# Recognition of MinC by a Designed Minibinder

The target was the probable septum site-determining protein MinC from Pseudothermotoga lettingae. Its partner was a minibinder of 92 residues.

Target sequence: MTIDLIDFKMTKEGLVLVIKDYDNLEDVVNQLTSKISQMSGFFAAGDKIMLMIENNEKHSHDMPRIISILKKMGIEVSQILMGVTAKEGINVRGRMKMVEEGETKSGTKVVKKNLRSGQALVHSGDVIVIGNVHSGAEIMAGGSIVVFGNVKGILRAGLNESDSIVAALSMEPSLIQISEYILREAGSYDEPVVVHVKQNKIVIESAKDVKFQ

Starting binder sequence: MNEKELKEKVKEIAEELLGEKVDLVITSLPVSEGKKIFKIRTKTEKGDYLVAVIDEDGEILKLESKMKDEKEAYKIAEKLAEEIKKLLKKLK

Backbone model:
């Protein structure tokens, strides 16, 4: 028996796709594919929805894959909602507005703007930002993240490709993640740095000194 | 009344309201608590369009249009929603 993991809720702010707490992403993908194909006339290319994943912290690693799958089905996510579902609706405790700008070439997304508080940039491959990543902004990338600017927000790299890095001109990040490794108290660096995994932990090194094996 | 008959009736009303032939599609989406919402897409030969999302009670949940008069677009959507509500009651 398959637990029903996919629910659509219509709110005053628009349509919300709710993905319930799950154990296996494959179950989510199968149910999304089935339900959306049964409603193929409802969603048109460029249609946008809001996305909520219950127990979001447990599932943040899957976010680029989920966004990519929805996009392949013609559904664009405009916002990520954090909160809880209730009998009558959704109790939203936070929201991140998706960054829509940028060009993707050969799997790399390039964004030529600052990311501000309340914005999320989500991509299944490598991400390059020409600009600053402010406190309260977040990047979730399947591959590496390179910021030609200052980082104060959250950077999550290597969500699909564990051998990924983060680089920036300077940083005092709120959180850095590469693959399953998370560093919450990275400190402040006012020179170009490269962040990578070395001996199963996140290491931040000056770009001038870094050696990749 | 079946879905095809609903579409044809709503198309006739949309053509009457817009004063020209339209390409019309109605789709539905089940939402929480066994309710449904409906998306009505209309497009004229000139490229004007109206996309309305309504509930079973005829309430307009979302409206997107490319028409000369936004007030007219909303009035058309209200009329379509009202007719769909009436037709849905007949199915019960």
């Amino acid at each position: 028996m398959t637990i029903d993991l996919i629910d659509f809720k219509m709110t005053k702010e628009g349509l919300v796709l709710v993905i319930k707490d799950y154990d296996n992403l494959e179950d989510v993908v199968n149910q999304l594919t089935s339900k959306i194909s049964q409603m193929s006339g409802f969603f048109a290319a460029g249609d946008k929805i809001m996305l909520m994943i219950e127990n979001n912290e447990k599932h943040s690693h899957d976010m680029p894959r989920i966004i990519s799958i929805l996009k392949k089905m013609g559904i664009e996510v405009s916002q990520i909602l954090m909160g809880v579902t209730a009998k009558e609706g959704i109790n939203v405790r936070g929201r991140m507005k998706m960054v829509e700008e940028g060009e993707t070439k050969s799997g790399t997304k390039v964004v030529k703007k600052n990311l501000r508080s309340g914005q999320a940039l989500v991509h299944s491959g490598d991400v390059i930002v020409i600009g600053n990543v402010h406190s309260g902004a977040e990047i979730m990338a399947g591959g590496s993240i390179v910021v030609f600017g200052n980082v104060k927000g959250i950077l999550r790299a290597g969500l699909n490709e564990s051998d990924s890095i983060v680089a920036a001109l300077s940083m005092e990040p709120s959180l850095i993640q590469i693959s399953e490794y998370i560093l919450r108290e990275a400190g402040s660096y006012d020179e170009p740095v490269v962040v990578h995994v070395k001996q199963n932990k996140i290491v931040i090194e000056s770009a001038k000194d870094v050696k990749f094996q | 009344m079946n879905e095809k008959e609903l579409k044809e009736k709503v198309k006739e009303i949309a053509e009457e309201l817009l004063g020209e032939k339209v390409d019309l599609v109605i789709t539905s989406l089940p939402v929480s608590e066994g309710k449904k919402i409906f998306k009505i897409r209309t497009k004229t030969e000139k490229g004007d369009y109206l996309v309305a999302v309504i509930d079973e009670d005829g309430e307009i949940l979302k409206l997107e249009s490319k028409m000369k008069d936004e007030k007219e677009a909303y009035k058309i959507a209200e009329k379509l929603a009202e007719e769909i509500k009436k037709l849905l009651k007949k199915l019960k």

The site on MinC combined strand residues D7, F8, K9, M10, G14 and L15 with helical residues G41 and F42 and loop residues including M39, F43, A44 and D47.

Every structure and effect described here came from computational prediction of the complex, and none was measured. Each mutant was made from the best design so far, called the incumbent, and compared with it.

## The first strand and target F42

The first mutant carried T27G and L29A in the binder's first strand. The starting design could not be placed reliably on MinC, so neither old residue had assignable contacts. With these substitutions swapped in, the design ended up a stronger predicted binder and became the incumbent. G27 grazed target S40, G41 and F42, while A29 rested against target M39 and F42. Smaller side chains may have let the strand approach, although the substitutions were not tested separately.

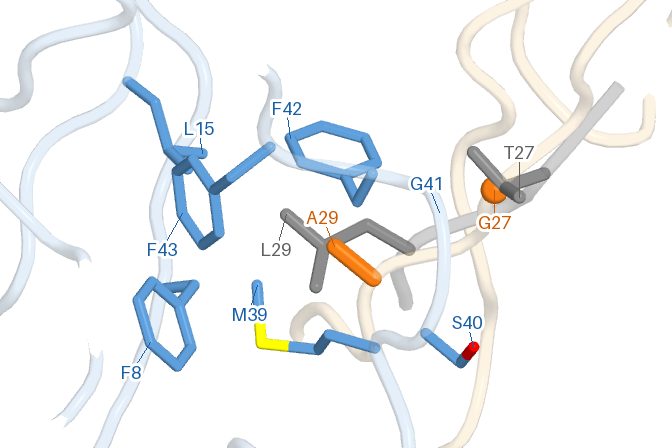
Binder substitutions L29A and T27G are shown near target M39, G41 and F42, with old side chains gray, new ones orange and target residues blue. In every panel, a dashed line is a polar contact in that particular model; the text follows the consensus of the predictions, so the two can differ.

The next mutant combined A29L with F38Y in the second strand and K62E in the fourth. A29 had lain against target M39 and F42, F38 had brushed target F42, and K62 had lacked a steady partner. Put simply, the trio made the binder stick more tightly in the prediction, and all three were kept. L29 reached a hydrophobic cluster of target F8, L15, M39, F42 and F43, Y38 remained marginal, and E62 settled against target M10. Either new patch of packing could have contributed. The return of leucine also suggested that T27G had been the useful part of the first mutant.

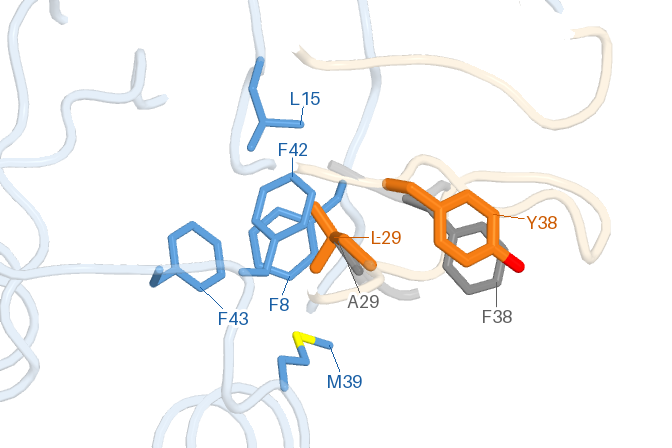
Binder substitutions A29L and F38Y are shown with target F8, L15, M39, F42 and F43.

## The flanks at target M10 and G41

I26Q and E62R replaced a first-strand isoleucine that skimmed target G41 and the glutamate on target M10. Set against the incumbent, this mutant showed inferior predicted binding. Q26 lightly touched target S40 and G41, while R62 lay against target M10 and G14 and hydrogen-bonded to the backbone of target E13. These added contacts did not explain the decline. A positive charge near target K12 may have been unfavorable, or the loss of isoleucine may have mattered.

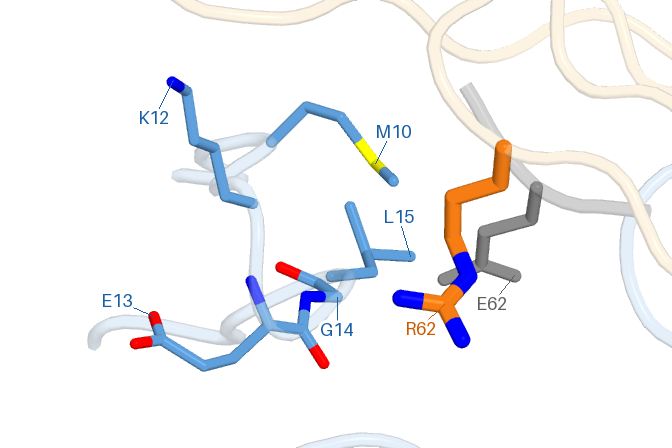
Binder substitution E62R is shown with target M10, K12, E13 and G14.

V25Y, Y38L and E62F altered a first-strand valine resting on target G41, the tyrosine grazing target F42 and the glutamate on target M10. With these swapped in, the design was predicted to bind much like the incumbent, which stayed in place. Y25 had no steady contact, L38 remained marginal, and F62 met target M10, K12 and G14. Elsewhere, binder S28, P30 and S32 gained contacts, but binder L29 lost target F43, and binder R41 lost its hydrogen bonds to the target backbone. The gains and losses may have cancelled.

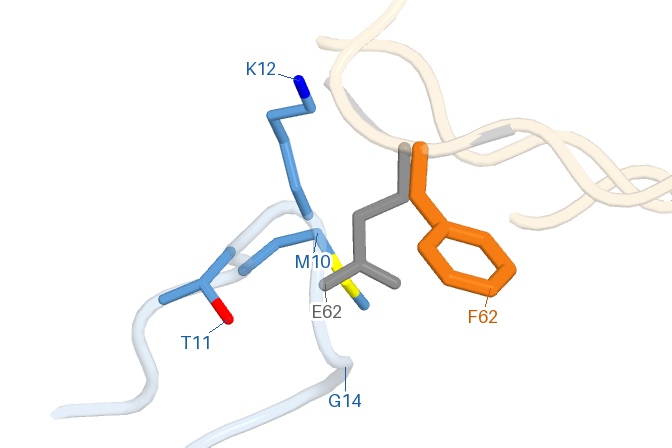
Binder substitution E62F is shown near target M10, K12 and G14, with the old binder superimposed on the new pose.

## Along the hydrophobic cluster

S28A and L29A trimmed a serine that brushed target M39 and F42 and the leucine lodged in the target's hydrophobic cluster. Put simply, the binder was predicted to stick about as before, and the pair was not adopted. A28 made only glancing contacts, A29 kept just target M39 and F42, and binder R41 lost its hydrogen bond to target G41. Leucine's wider reach apparently counted for little, unless S28A had compensated for its removal.

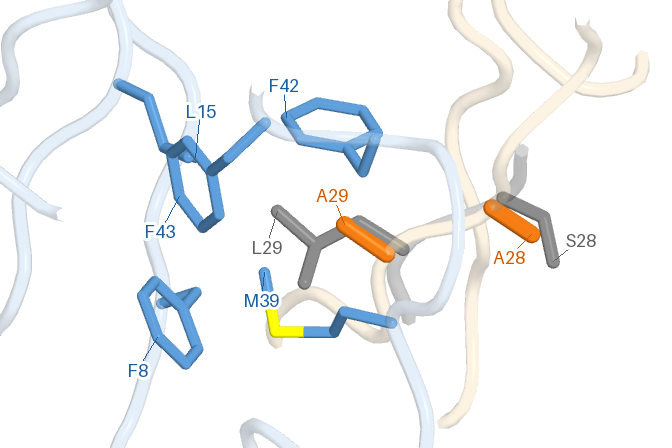
Binder substitutions L29A and S28A are shown with target F8, L15, M39, F42 and F43.

S28A was then paired with E72K in the binder's second helix. S28 had skimmed target M39 and F42, and E72 had made no steady contact. Compared with the incumbent, the mutant was essentially indistinguishable in computed binding and was set aside. A28 kept the same light contacts and K72 found no partner, while binder R41 lost contacts with target G41 and A44. Alanine at position 28 thus looked neutral, which argued against compensation in the previous mutant.

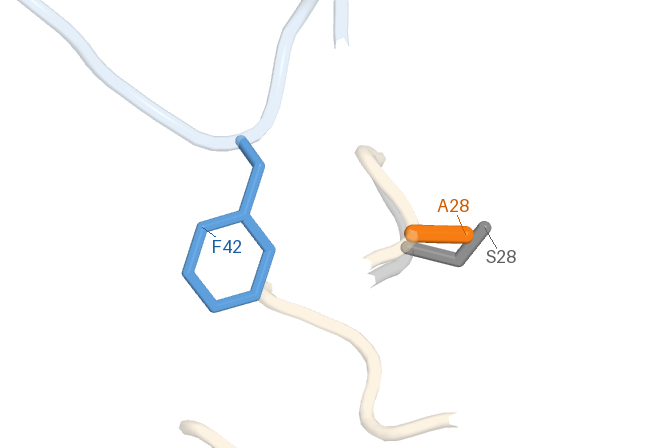
Binder substitution S28A is shown beside target F42.

G27H and E62M replaced the glycine grazing target S40, G41 and F42 and the glutamate on target M10. Swapping them in gave a weaker predicted binder. H27 pressed against target G41 and F42 and hydrogen-bonded to the G41 backbone, whereas M62 had no steady contact. Binder K39 gained a hydrogen bond, but binder V25, L29 and R41 lost packing on target G41, F43 and A44, respectively. Histidine may have made its contacts at its neighbors' expense, though the loss at position 62 offered another explanation.

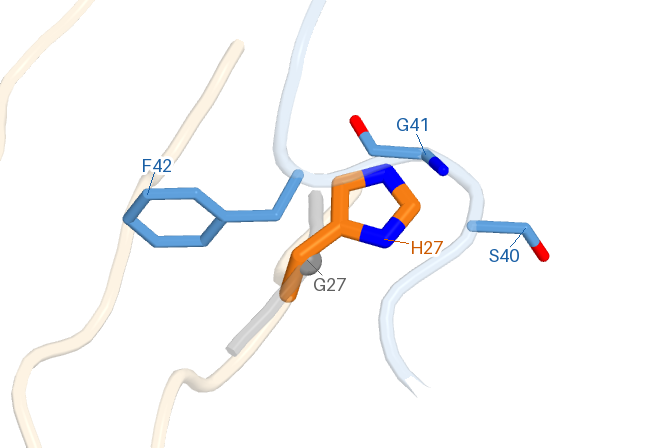
Binder substitution G27H is shown with target S40, G41 and F42.

P30I, V31F and R41I came next. P30 had rested on target M39 and V31 on target F8. R41, in the second strand, had hydrogen-bonded to the backbone of target G41 and F42, leaned on target A44 and formed a salt bridge with target D47. Put simply, the binder was predicted to stick far less tightly. It no longer had a reliable placement, so no new contacts could be read. Isoleucine could not supply arginine's polar interactions, but crowding by phenylalanine or loss of proline's backbone restraint could also have contributed.

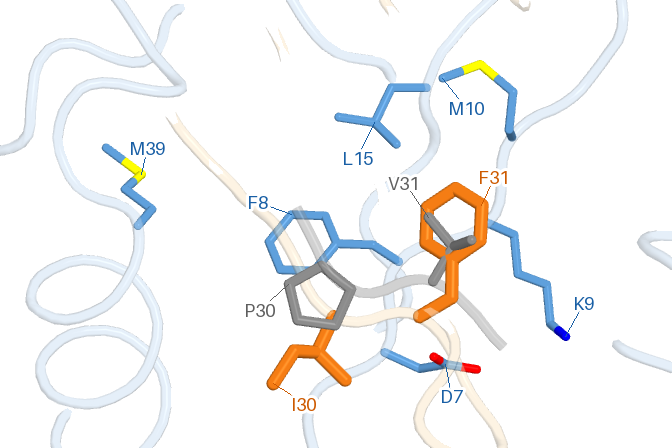
Binder substitutions V31F and P30I are shown with target residues including F8, L15 and M39.

## Target D47 and the backbone around G41

K39R changed a second-strand lysine that lay on target F42 and formed a salt bridge with target D47. It came with E70Q, at a second-helix position without steady target contact. Set against the incumbent, this mutant was slightly superior in predicted binding, and both substitutions were carried forward. R39 kept lysine's interactions and added a hydrogen bond to the backbone of target F42, while Q70 remained unengaged. Arginine's broad guanidinium group plausibly suited bridging a carboxylate and a backbone carbonyl, though binder R41 gave up contacts with target G41 and A44.

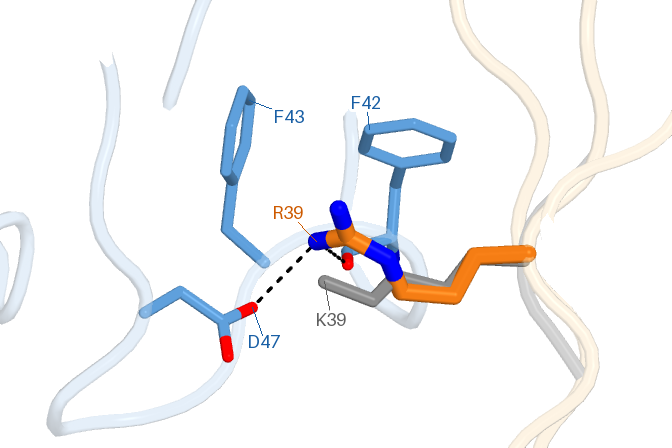
Binder substitution K39R is shown with target F42, F43 and D47.

Another mutant combined I26R, G27F, P30F and R41I. I26 and G27 had skimmed the target around G41, P30 had rested on target M39, and R41 had engaged target D47 and the backbone of target F42. With all four swapped in, the design ended up a far weaker predicted binder, with no dependable position on MinC. R41I was shared with the earlier large loss, but added bulk along the first strand was also a plausible cause.

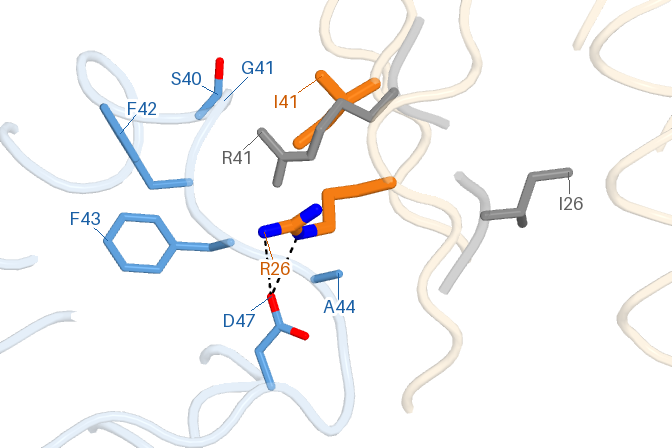
Binder substitutions R41I and I26R are shown near target G41, F42, A44 and D47, with the old binder superimposed on the new pose.

G27Q and S32I replaced the glycine beside target S40, G41 and F42 and a serine farther along the first strand. S32 had hydrogen-bonded to target D7 and K9 and paired backbone to backbone with target F8. Put simply, the two made the modelled binder stick far less tightly, and its placement became uncertain. Glutamine may have obstructed the strand's approach, while isoleucine removed a small hydroxyl group suited to a polar patch.

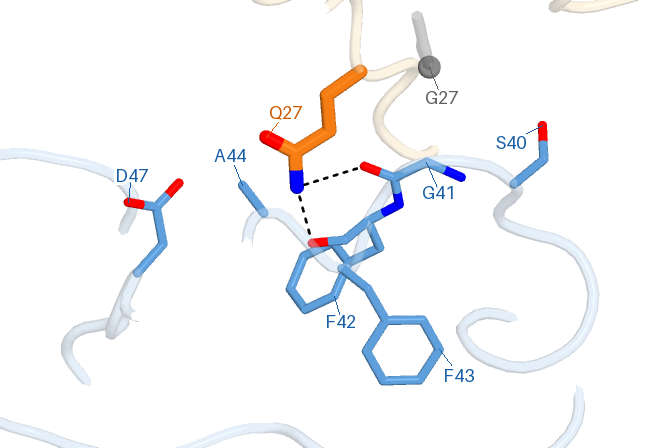
Binder substitution G27Q is shown with target residues including S40, G41 and F42.

I26L and G27T, at positions that grazed target G41, were joined by the reversions R39K and Q70E. R39 had engaged target F42 and D47, and Q70 had lacked a partner. Against the incumbent, the mutant's predicted binding proved far inferior. T27 pressed on target G41 and F42, K39 retained arginine's contacts, and L26 and E70 made no steady ones. Binder S32 gained contacts, but binder V25 lost target G41 and binder E62 lost target M10. Since the reversions undid only a slight gain, suspicion fell on the first strand, especially position 27, where every mutant replacing glycine had fared worse.

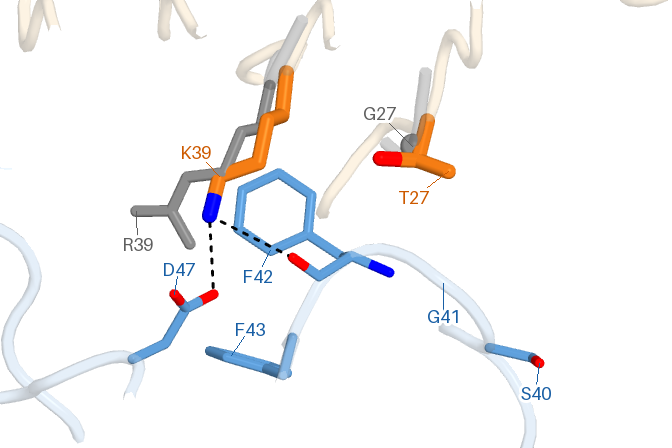
Binder substitutions R39K and G27T are shown with target G41, F42 and D47.

V25S, I26F and S28A were combined with K46A in a binder loop. V25 had rested on target G41, I26 had brushed it, S28 had skimmed target M39 and F42, and K46 had made no steady contact. Swapping in the four gave a slightly stronger predicted binder, which became the incumbent. S25 hydrogen-bonded to the backbone of target G41, while F26 and A28 stayed marginal and A46 stayed unengaged. Binder G27 gained a backbone-to-backbone hydrogen bond with target G41, and binder R41 regained target A44. Better polar pairing around G41 was a plausible reason, although no substitution was isolated.

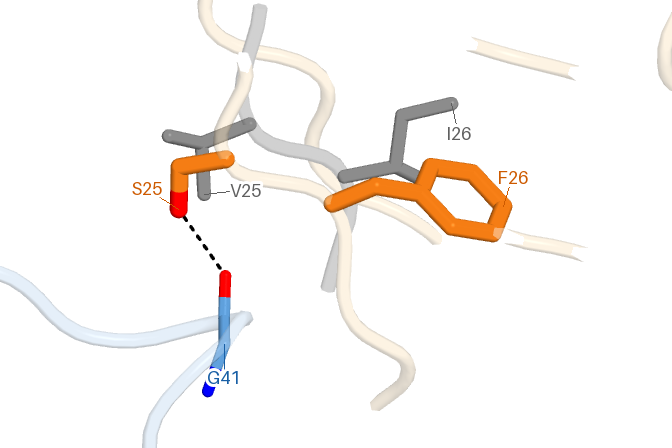
Binder substitutions V25S and I26F are shown beside target G41.

S25V and I37E replaced the serine bonded to target G41 and a second-strand isoleucine nestled against target M10 and F42. Set against the incumbent, this mutant was far inferior in computed binding and could not be placed with confidence. Valine at position 25 had been tolerated in earlier incumbents, so I37E was the likelier cause. Burying a carboxylate against methionine and phenylalanine would have cost its hydration without supplying a countercharge.

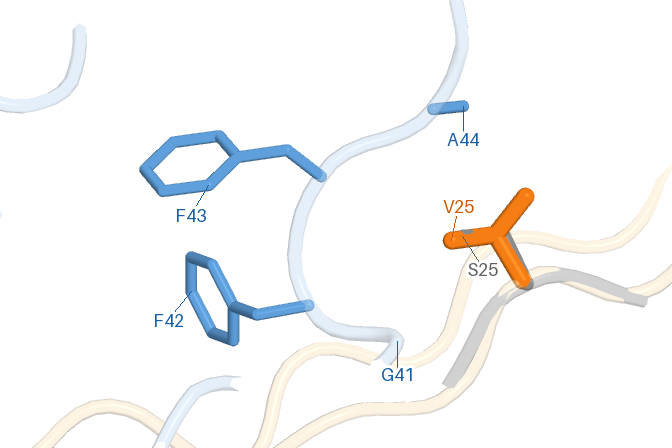
Binder substitution S25V is shown near target G41, F42, F43 and A44, with the old binder superimposed on the new pose.

## The interface as a whole

The best design was the incumbent established by V25S, I26F, S28A and K46A, which also retained T27G, F38Y, K39R, K62E and E70Q. Its predicted binding was far better than that of the starting design, and its interface was modelled with moderate confidence.

Final binder sequence: MNEKELKEKVKEIAEELLGEKVDLSFGALPVSEGKKIYRIRTKTEAGDYLVAVIDEDGEILELESKMKDQKEAYKIAEKLAEEIKKLLKKLK

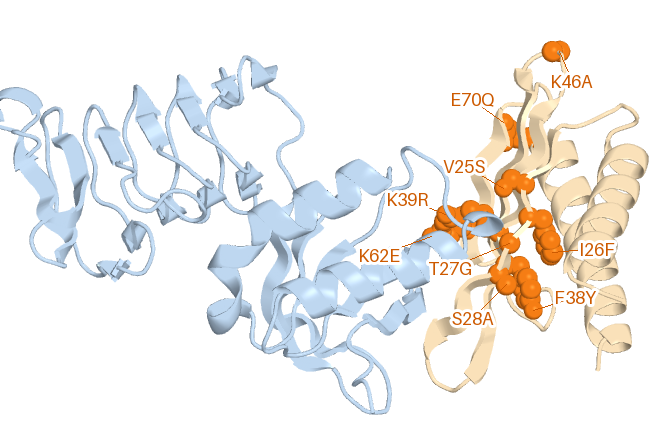
The whole final complex is shown with the target pale blue, the binder pale orange and side chains that differ from the start as orange spheres.

The predictions favored a binder strand lying close against MinC, with glycine at position 27 and serine at 25 bonding to the backbone of target G41, and serine at 32 bonding to target F8 and K9. They favored nonpolar cover for the target's hydrophobic surface, supplied by binder L29, P30, V31, I37 and L61, although alanine appeared acceptable at 29. Beside this core, they favored basic residues at binder positions 39 and 41, both arginine in the best design, to meet target D47 and the backbone of target F42. Binder E62 added packing on target M10, while positions 28 and 38 seemed tolerant.

The features to avoid, each inferred from mutants with several substitutions, were a side chain at binder position 27, a negative charge at 37, bulkier residues at 30 to 32 and a hydrophobic replacement for R41. Extra contacts at one position did not reliably improve predicted binding, particularly when neighboring residues lost theirs.